# Fitting a minibinder to a MurNAc-LAA domain

An arginine projects from a helix on the target, a long, positively charged side chain beside a patch of valines. The target is a MurNAc-LAA domain-containing protein from Bacteria candidate phyla, possibly just one domain of it, and the binder is a helical miniprotein of 63 residues.

Target sequence: MDFIIKNLQKSVVTVSREIGYVVIDTAPSGQYNLVRRLDRDNYPRFHVYLKQQGIDFIFSLHLDQKKPVYRGAHAHSGEYFGPVVEGEADRIKSIL

Starting binder: PALTKRELLKELMAEFAKIVAERGDEGKEEAQRLMRKARAAYASGDEKEIMDVYEQMTDFLRQ

This is the structural model for those sequences.
Amino acid sequence: MDFIIKNLQKSVVTVSREIGYVVIDTAPSGQYNLVRRLDRDNYPRFHVYLKQQGIDFIFSLHLDQKKPVYRGAHAHSGEYFGPVVEGEADRIKSIL
Amino acid sequence: PALTKRELLKELMAEFAKIVAERGDEGKEEAQRLMRKARAAYASGDEKEIMDVYEQMTDFLRQ
Repeated sequence: MDFIIKNLQKSVVTVSREIGYVVIDTAPSGQYNLVRRLDRDNYPRFHVYLKQQGIDFIFSLHLDQKKPVYRGAHAHSGEYFGPVVEGEADRIKSIL
Repeated sequence: PALTKRELLKELMAEFAKIVAERGDEGKEEAQRLMRKARAAYASGDEKEIMDVYEQMTDFLRQ
């Protein structure tokens, strides 16, 4: 699920902390990898690819249902739409 | 452009120091240990070490 929050004027560190996410990686392309667990287990967890575009932030949100099965794994099905993902997007928008 | 991992850690260290100072003595020893670890990771430039301590510091602040 993709959405934009405009005119936020906050750093990635501040944004991630306010919404309860941990930055787990960065990319030279200008993208940050953020995760938030739903419970005490590592999975399921929300995954956000965050890109800063000036003072705007582009969120690509999905739910990871299970642990990757191989090194560098990123090609397993996640939930990109539905009430759980939409609810998380609403929660993020209400905080920021 | 995205912050490098080193720059990201530096930004968190500044925020961490501010928040820990506001808390007073609660968790002070663990906060001092994490800050020493963060300074060492920053100096080394080892990206795995940087992201490891970044996560630990973020988790500490959520307590």

All structures here are computed, and every verdict on binding comes from scoring their interfaces, without any measurement.

The arginine is the target's R17, which shares a helix with V13. Nearby lie a strand running from V22 to T26 and another carrying Y32. The binder meets this surface with its N-terminal loop, helix 1 and helix 3. Each variant is made from, and compared with, the reference: the best design so far, initially the starting binder. Substitutions are always in the binder.

## The target's strands and the binder's N-terminal side

What does M51->F do in helix 3?

Prediction: The variant ranks worse. M51 lies against the target's V23 and I24, and phenylalanine keeps that contact while also reaching D25. A rigid ring beside a carboxylate may fit less well than a flexible methionine.

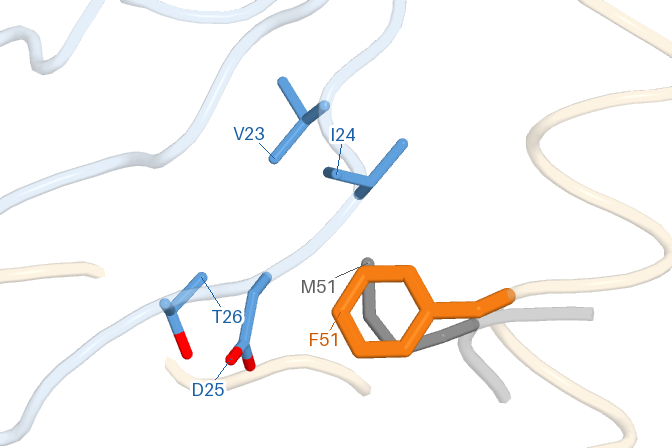
M51->F beside the target's V23, I24, D25 and T26, with the old side chain gray, the new one orange and target residues blue. Here and below, any dashes link polar atoms that lie close in one sampled model; only those that persist from model to model count as bonds in the text.

How does helix 1 take K5->R together with E11->Q?

Prediction: The pair is predicted to bind more weakly. Arginine preserves the salt bridge from K5 to the target's D25 but loses the packing against T26. E11 rests on the target's V13, whereas glutamine only grazes V13 and S11. Either loosened contact could be responsible.

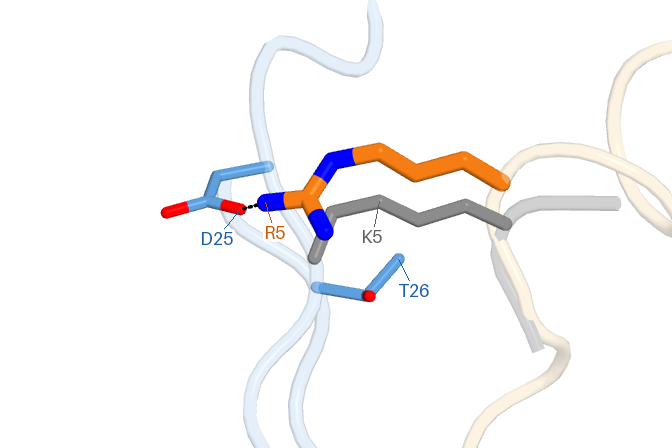
K5->R with the target's D25 and T26.

What follows from A2->Y in the N-terminal loop and L12->V in helix 1?

Prediction: The predicted effect is strongly negative. In the reference, A2 sits against the target's G30 and Y32, and L12 covers V13. The variant cannot be placed reliably on the target. Tyrosine may crowd the loop, or valine, shorter and less suited to a helix than leucine, may weaken the hydrophobic contact.

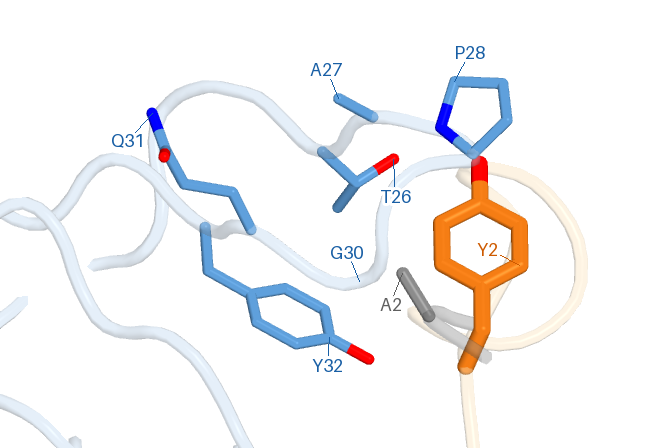
A2->Y near the target's P28, G30 and Y32.

What happens when helix 1 receives L8->I and E15->D?

Prediction: The variant ranks about level, so the reference stays. Isoleucine retains the contacts of L8 with the target's V13 and V23 and adds Y32. Aspartate keeps the salt bridge to R17 but lacks glutamate's packing against it.

Elsewhere, the binder's L3 settles against Y32, and Y54 gains contact with V22 and a hydrogen bond to the V23 backbone. Meanwhile L12 leaves V13 and M51 leaves V23. The gains and losses may offset each other.

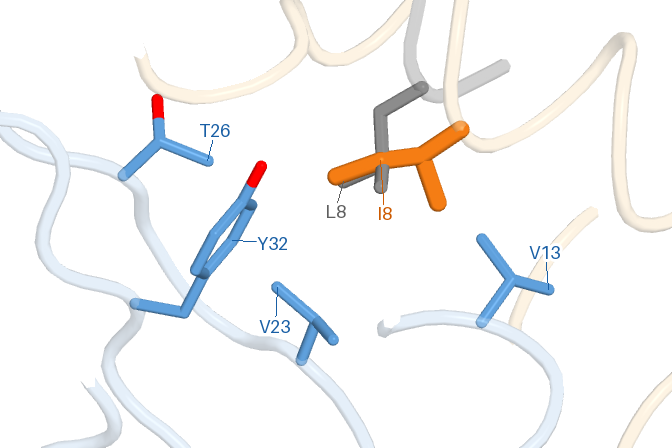
L8->I among the target's V13, V23, T26 and Y32.

What about A2->P alone?

Prediction: Predicted binding is essentially unchanged, and the substitution is not adopted. Proline stays against the target's G30 but gives up alanine's contact with Y32, which therefore seems dispensable at this position.

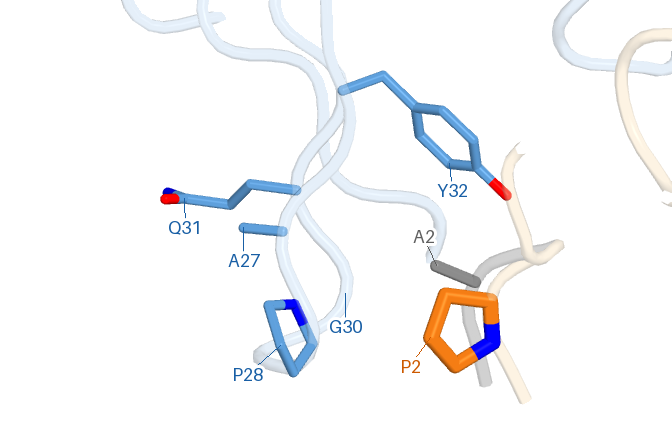
A2->P near the target's P28, G30 and Y32.

## The valine patch and R17

How does E55->Y fare in helix 3?

Prediction: It is inferior by the score. E55 leans on the target's V22, and tyrosine extends that contact to I24. An aromatic ring seems a reasonable partner for these nonpolar residues, so the contacts do not explain the decline.

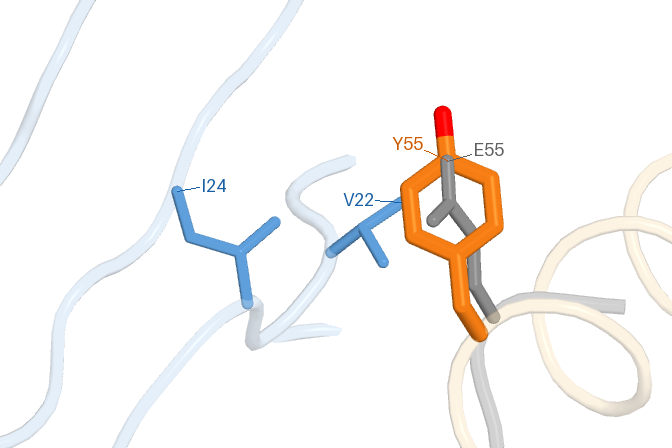
E55->Y with the target's V22 and I24.

What comes of combining L12->V in helix 1 with T58->G in helix 3?

Prediction: The combination is predicted to impair binding severely. The reference sets L12 against the target's V13 and T58 against V22, while the variant has no dependable binding position. Both substitutions remove packing surface, and glycine tends to destabilize helices. L12->V has now appeared in two steep declines, though never alone.

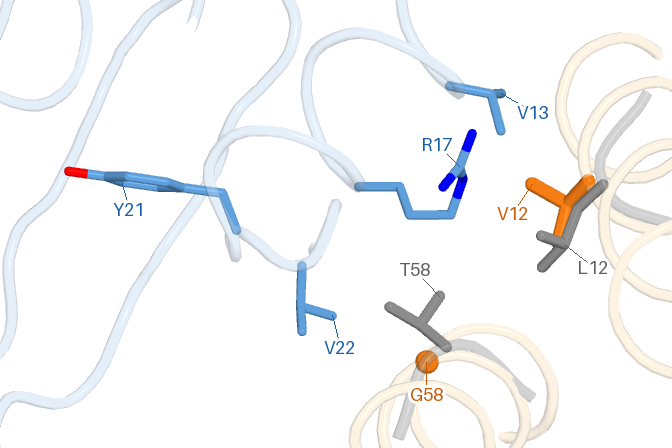
L12->V and T58->G with the target's V13, R17, Y21 and V22.

What is the effect of E15->A in helix 1 with Y54->F in helix 3?

Prediction: This variant ranks far worse, and its placement is uncertain. Alanine cannot form the salt bridge that E15 makes with the target's R17. Phenylalanine keeps the ring that Y54 lays against V23 but lacks the hydroxyl. Losing the charge pair is a plausible cause, although the two effects cannot be separated.

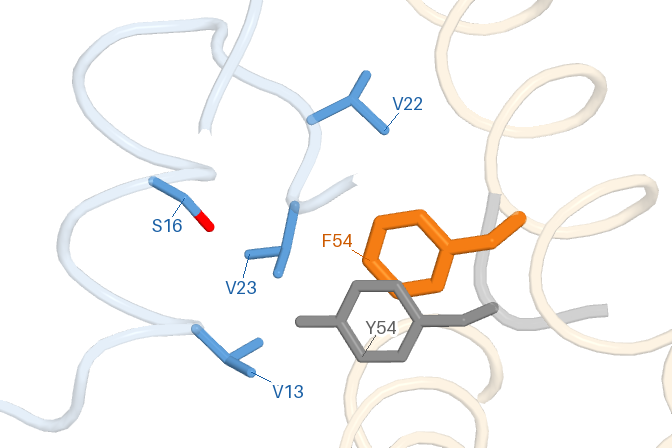
Y54->F near the target's V13, S16, V22 and V23.

How do L8->M and E15->M act together in helix 1?

Prediction: Binding is predicted to be much weaker, and the model yields no trustworthy arrangement. Methionine might lie along the target's R17, but it offers no negative charge. It also replaces the branched leucine that fits against V13 and V23. Both variants lacking an acid at position 15 fall sharply, while the aspartate variant holds level, suggesting that the charge matters.

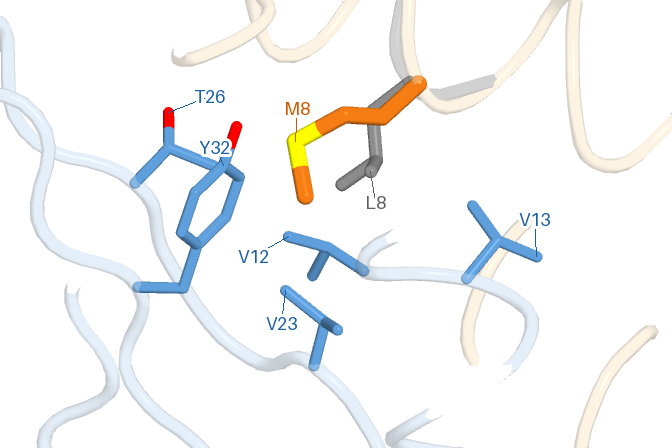
L8->M, laid onto the reference's pose, with the target's V13, V23, T26 and Y32.

What does Y54->V do in helix 3?

Prediction: The predicted effect is roughly neutral, leaving the reference in place. Valine still reaches the target's V23, and the interface shifts around it. The binder's E15 trades its packing against R17 for V13, M51 moves from V23 toward D25 and T26, and A2 loses Y32. Neither the ring nor the hydroxyl appears essential at position 54.

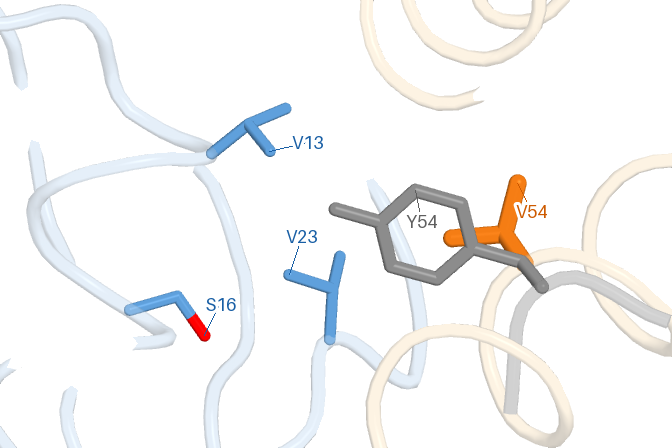
Y54->V with the target's V13, S16 and V23.

And M51->V, a turn earlier in the same helix?

Prediction: The variant ranks worse. Valine touches the target's I24 but, unlike methionine, misses V23. New contacts appear elsewhere: the binder's L3 makes a backbone hydrogen bond to T26, K5 lies against D25, and Y54 hydrogen-bonds to S16. They do not compensate. With phenylalanine also inferior, position 51 seems to favor a side chain both long and flexible.

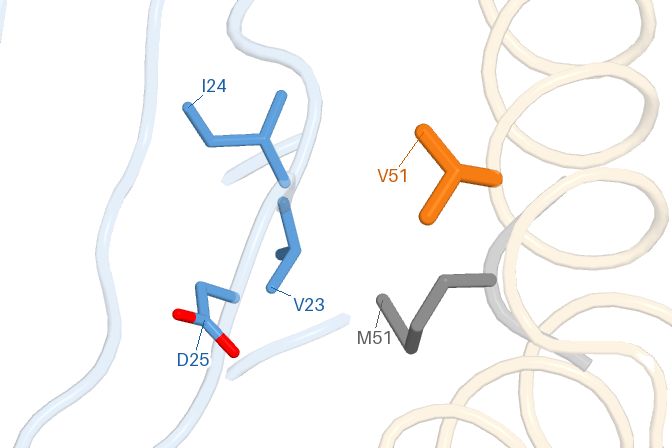
M51->V with the target's V23, I24 and D25.

## Helix 3 and the N-terminal loop

What results when A2->P in the loop accompanies T58->S in helix 3?

Prediction: The pair ranks better and becomes the reference. Proline again touches the target's G30 without Y32, and serine maintains threonine's contact with V22. The binder's L3 gains packing against Y32, while R62 loses its hydrogen bond to the backbone of the target's G20.

Because A2->P alone is neutral, the gain probably comes from T58->S or from the pairing. Serine lacks threonine's branching and may sit more comfortably in the helix.

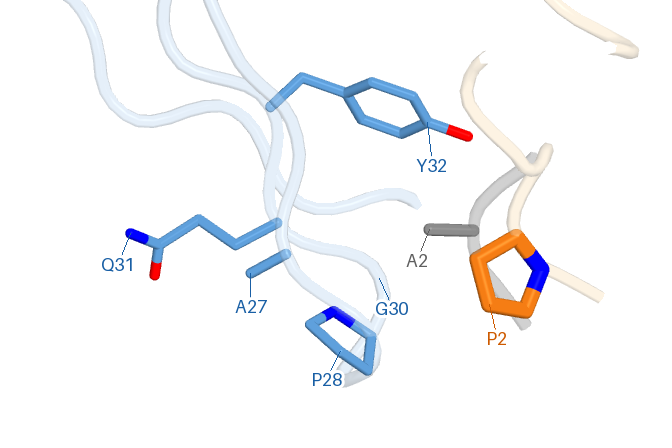
A2->P beside the target's P28, G30 and Y32.

How does helix 3 respond to M51->V plus L61->F?

Prediction: The variant is far inferior by the score, with no credible docked position. In the reference, M51 spans the target's V23 and I24, and L61 lies along R17. M51->V alone costs less in the starting binder, so a bulky ring beside R17 may add to the damage.

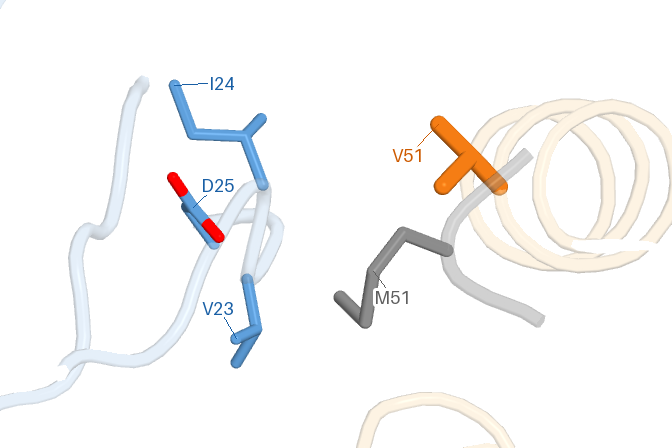
M51->V near the target's V23, I24 and D25.

What happens with I19->V in helix 1 and Y54->F in helix 3?

Prediction: The predicted effect is large and negative. Position 19 only brushes the target's R17 before and after, and phenylalanine meets V23 as tyrosine does. Farther away, the binder's L3 loses its packing against Y32 and L12 loses V13.

Both variants containing Y54->F do badly, yet hydroxyl loss alone is a poor explanation, since valine is tolerated there. Shortening I19 might instead disturb the binder's own packing, and the cause remains open.

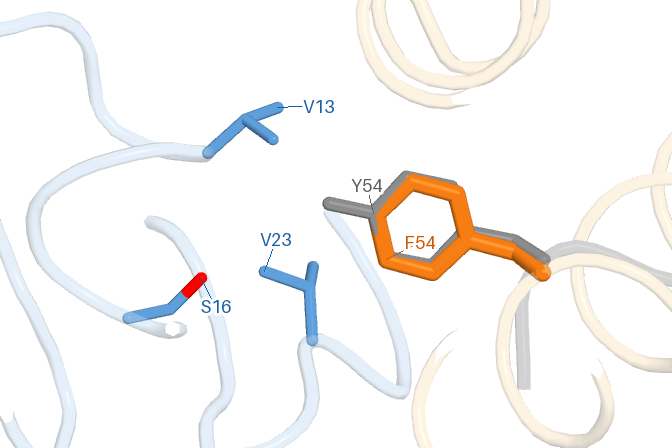
Y54->F with the target's V13, S16 and V23.

What do L3->F in the loop and M51->H in helix 3 bring?

Prediction: They are predicted to impair binding greatly, and the binder's position becomes unclear. L3 otherwise rests against the target's Y32 and forms a backbone hydrogen bond with it, an arrangement a larger ring could disturb. Histidine puts a rigid, polar ring where methionine meets the nonpolar V23 and I24. Either substitution could contribute.

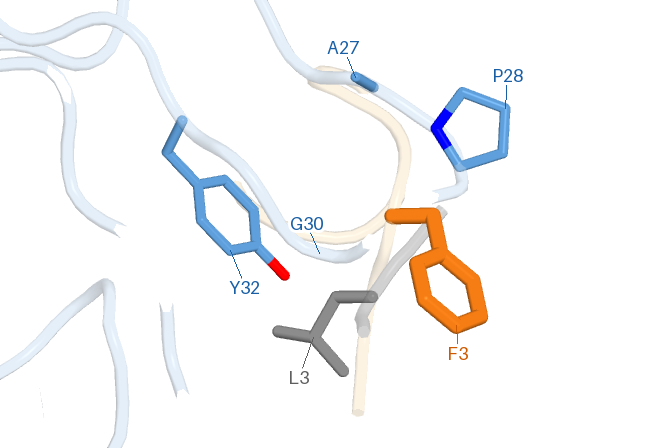
L3->F near the target's A27, P28, G30 and Y32.

## Around the target's V22 and its neighbors

What is the effect of R62->Q at the tip of helix 3?

Prediction: The variant is predicted to bind more tightly and becomes the reference. R62 places a positive charge close to the target's R37. Neutral glutamine removes that likely repulsion and restores the hydrogen bond to the backbone of the target's G20. These changes plausibly outweigh the packing that the binder's L3 loses against Y32.

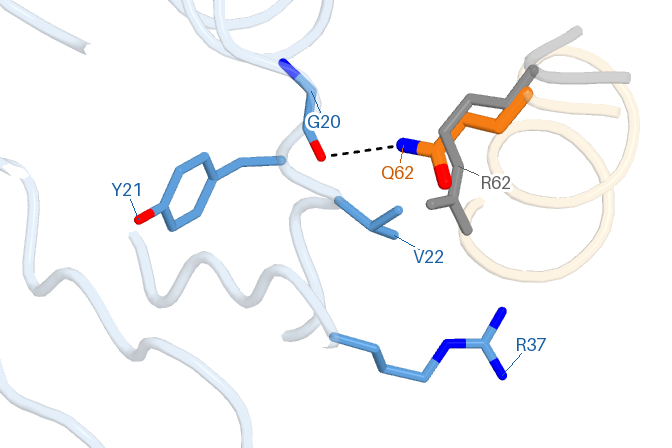
R62->Q with the target's G20, Y21, V22 and R37.

How does D59->L fare in the same helix?

Prediction: It is superior by the score and is carried forward. Both aspartate and leucine make only glancing contact with the target's V22 and R37, so the contacts do not explain the gain. Removing an acid near an arginine might even seem costly. Leucine's greater preference for helices is one possible reason for the benefit.

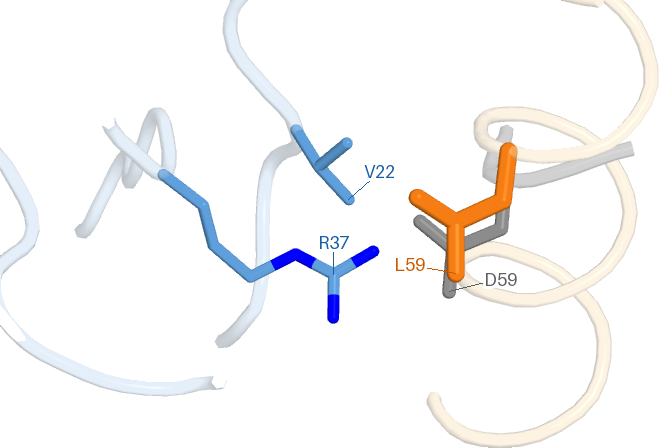
D59->L beside the target's V22 and R37.

What does M51->F do in the current reference?

Prediction: It ranks worse here too. The ring again adds the target's D25 to methionine's contacts with V23 and I24. The binder's I19 gains packing against R17, while K5 loses T26. The same result in two backgrounds supports a local preference for methionine.

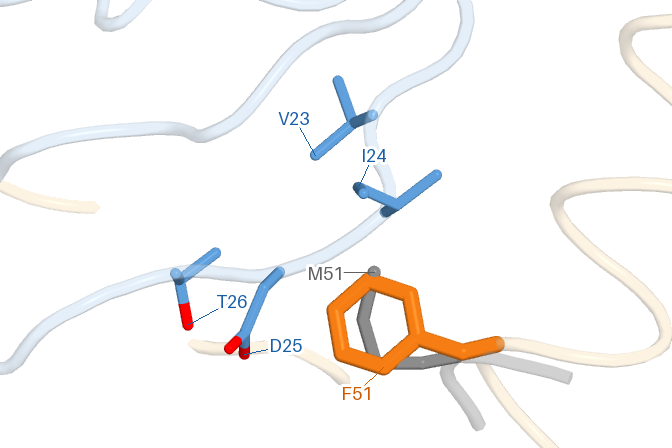
M51->F with the target's V23, I24, D25 and T26.

What follows from V20->T in helix 1?

Prediction: The ranking hardly moves, and the reference is retained. Neither valine nor the similarly shaped threonine makes a lasting contact with the target, which fits the lack of effect.

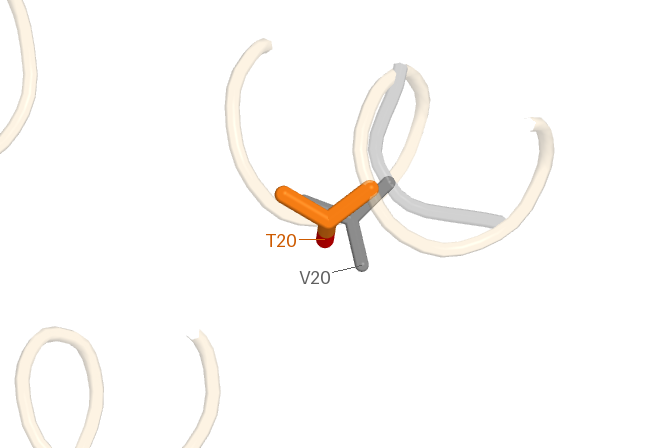
V20->T in the binder, with no target residue close enough to be drawn.

## What this target wants

The best design carries A2->P, T58->S, R62->Q and D59->L. It ranks far better than the starting binder, and its interface is predicted with confidence.

Final binder: PPLTKRELLKELMAEFAKIVAERGDEGKEEAQRLMRKARAAYASGDEKEIMDVYEQMSLFLQQ

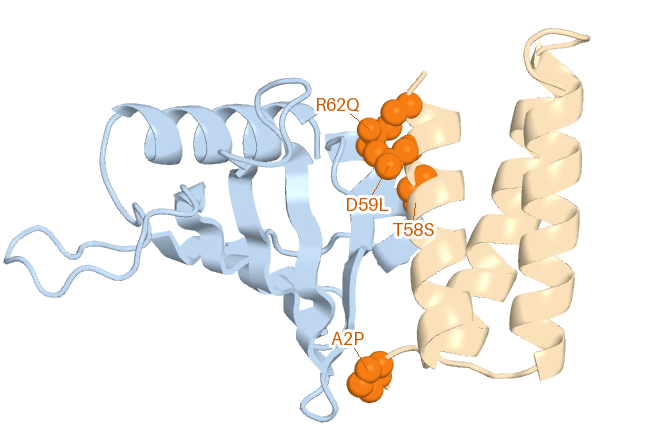
The whole final complex, with the target pale blue, the binder pale orange and side chains that differ from the start shown as orange spheres.

The predictions favor a nonpolar center flanked by complementary charges. The binder's L12 covers the target's V13, M51 spans V23 and I24, and Y54 meets V23. Methionine is preferred to every alternative tried at 51, while 54 also accepts valine. Around the edges, an acid at 15 pairs with the target's R17, L61 lies along that arginine, and K5 pairs with D25.

The target's G30 accepts a compact alanine or proline at binder position 2. Y32 takes a backbone hydrogen bond from L3 and, in the final model, packing from L8, while the binder's E11 rests on V13 and hydrogen-bonds to S11. Along helix 3, the predictions favor E55 and S58 against the target's V22, leucine at 59, and a neutral hydrogen-bond donor at 62 for the G20 backbone.

They argue against phenylalanine or valine at 51, tyrosine at 55, and a positive charge at 62 beside the target's R37. Shortening L12, removing the acid at 15, glycine at 58, phenylalanine at 54, and aromatic rings at 2, 3 or 61 also look risky, though that evidence comes only from paired substitutions.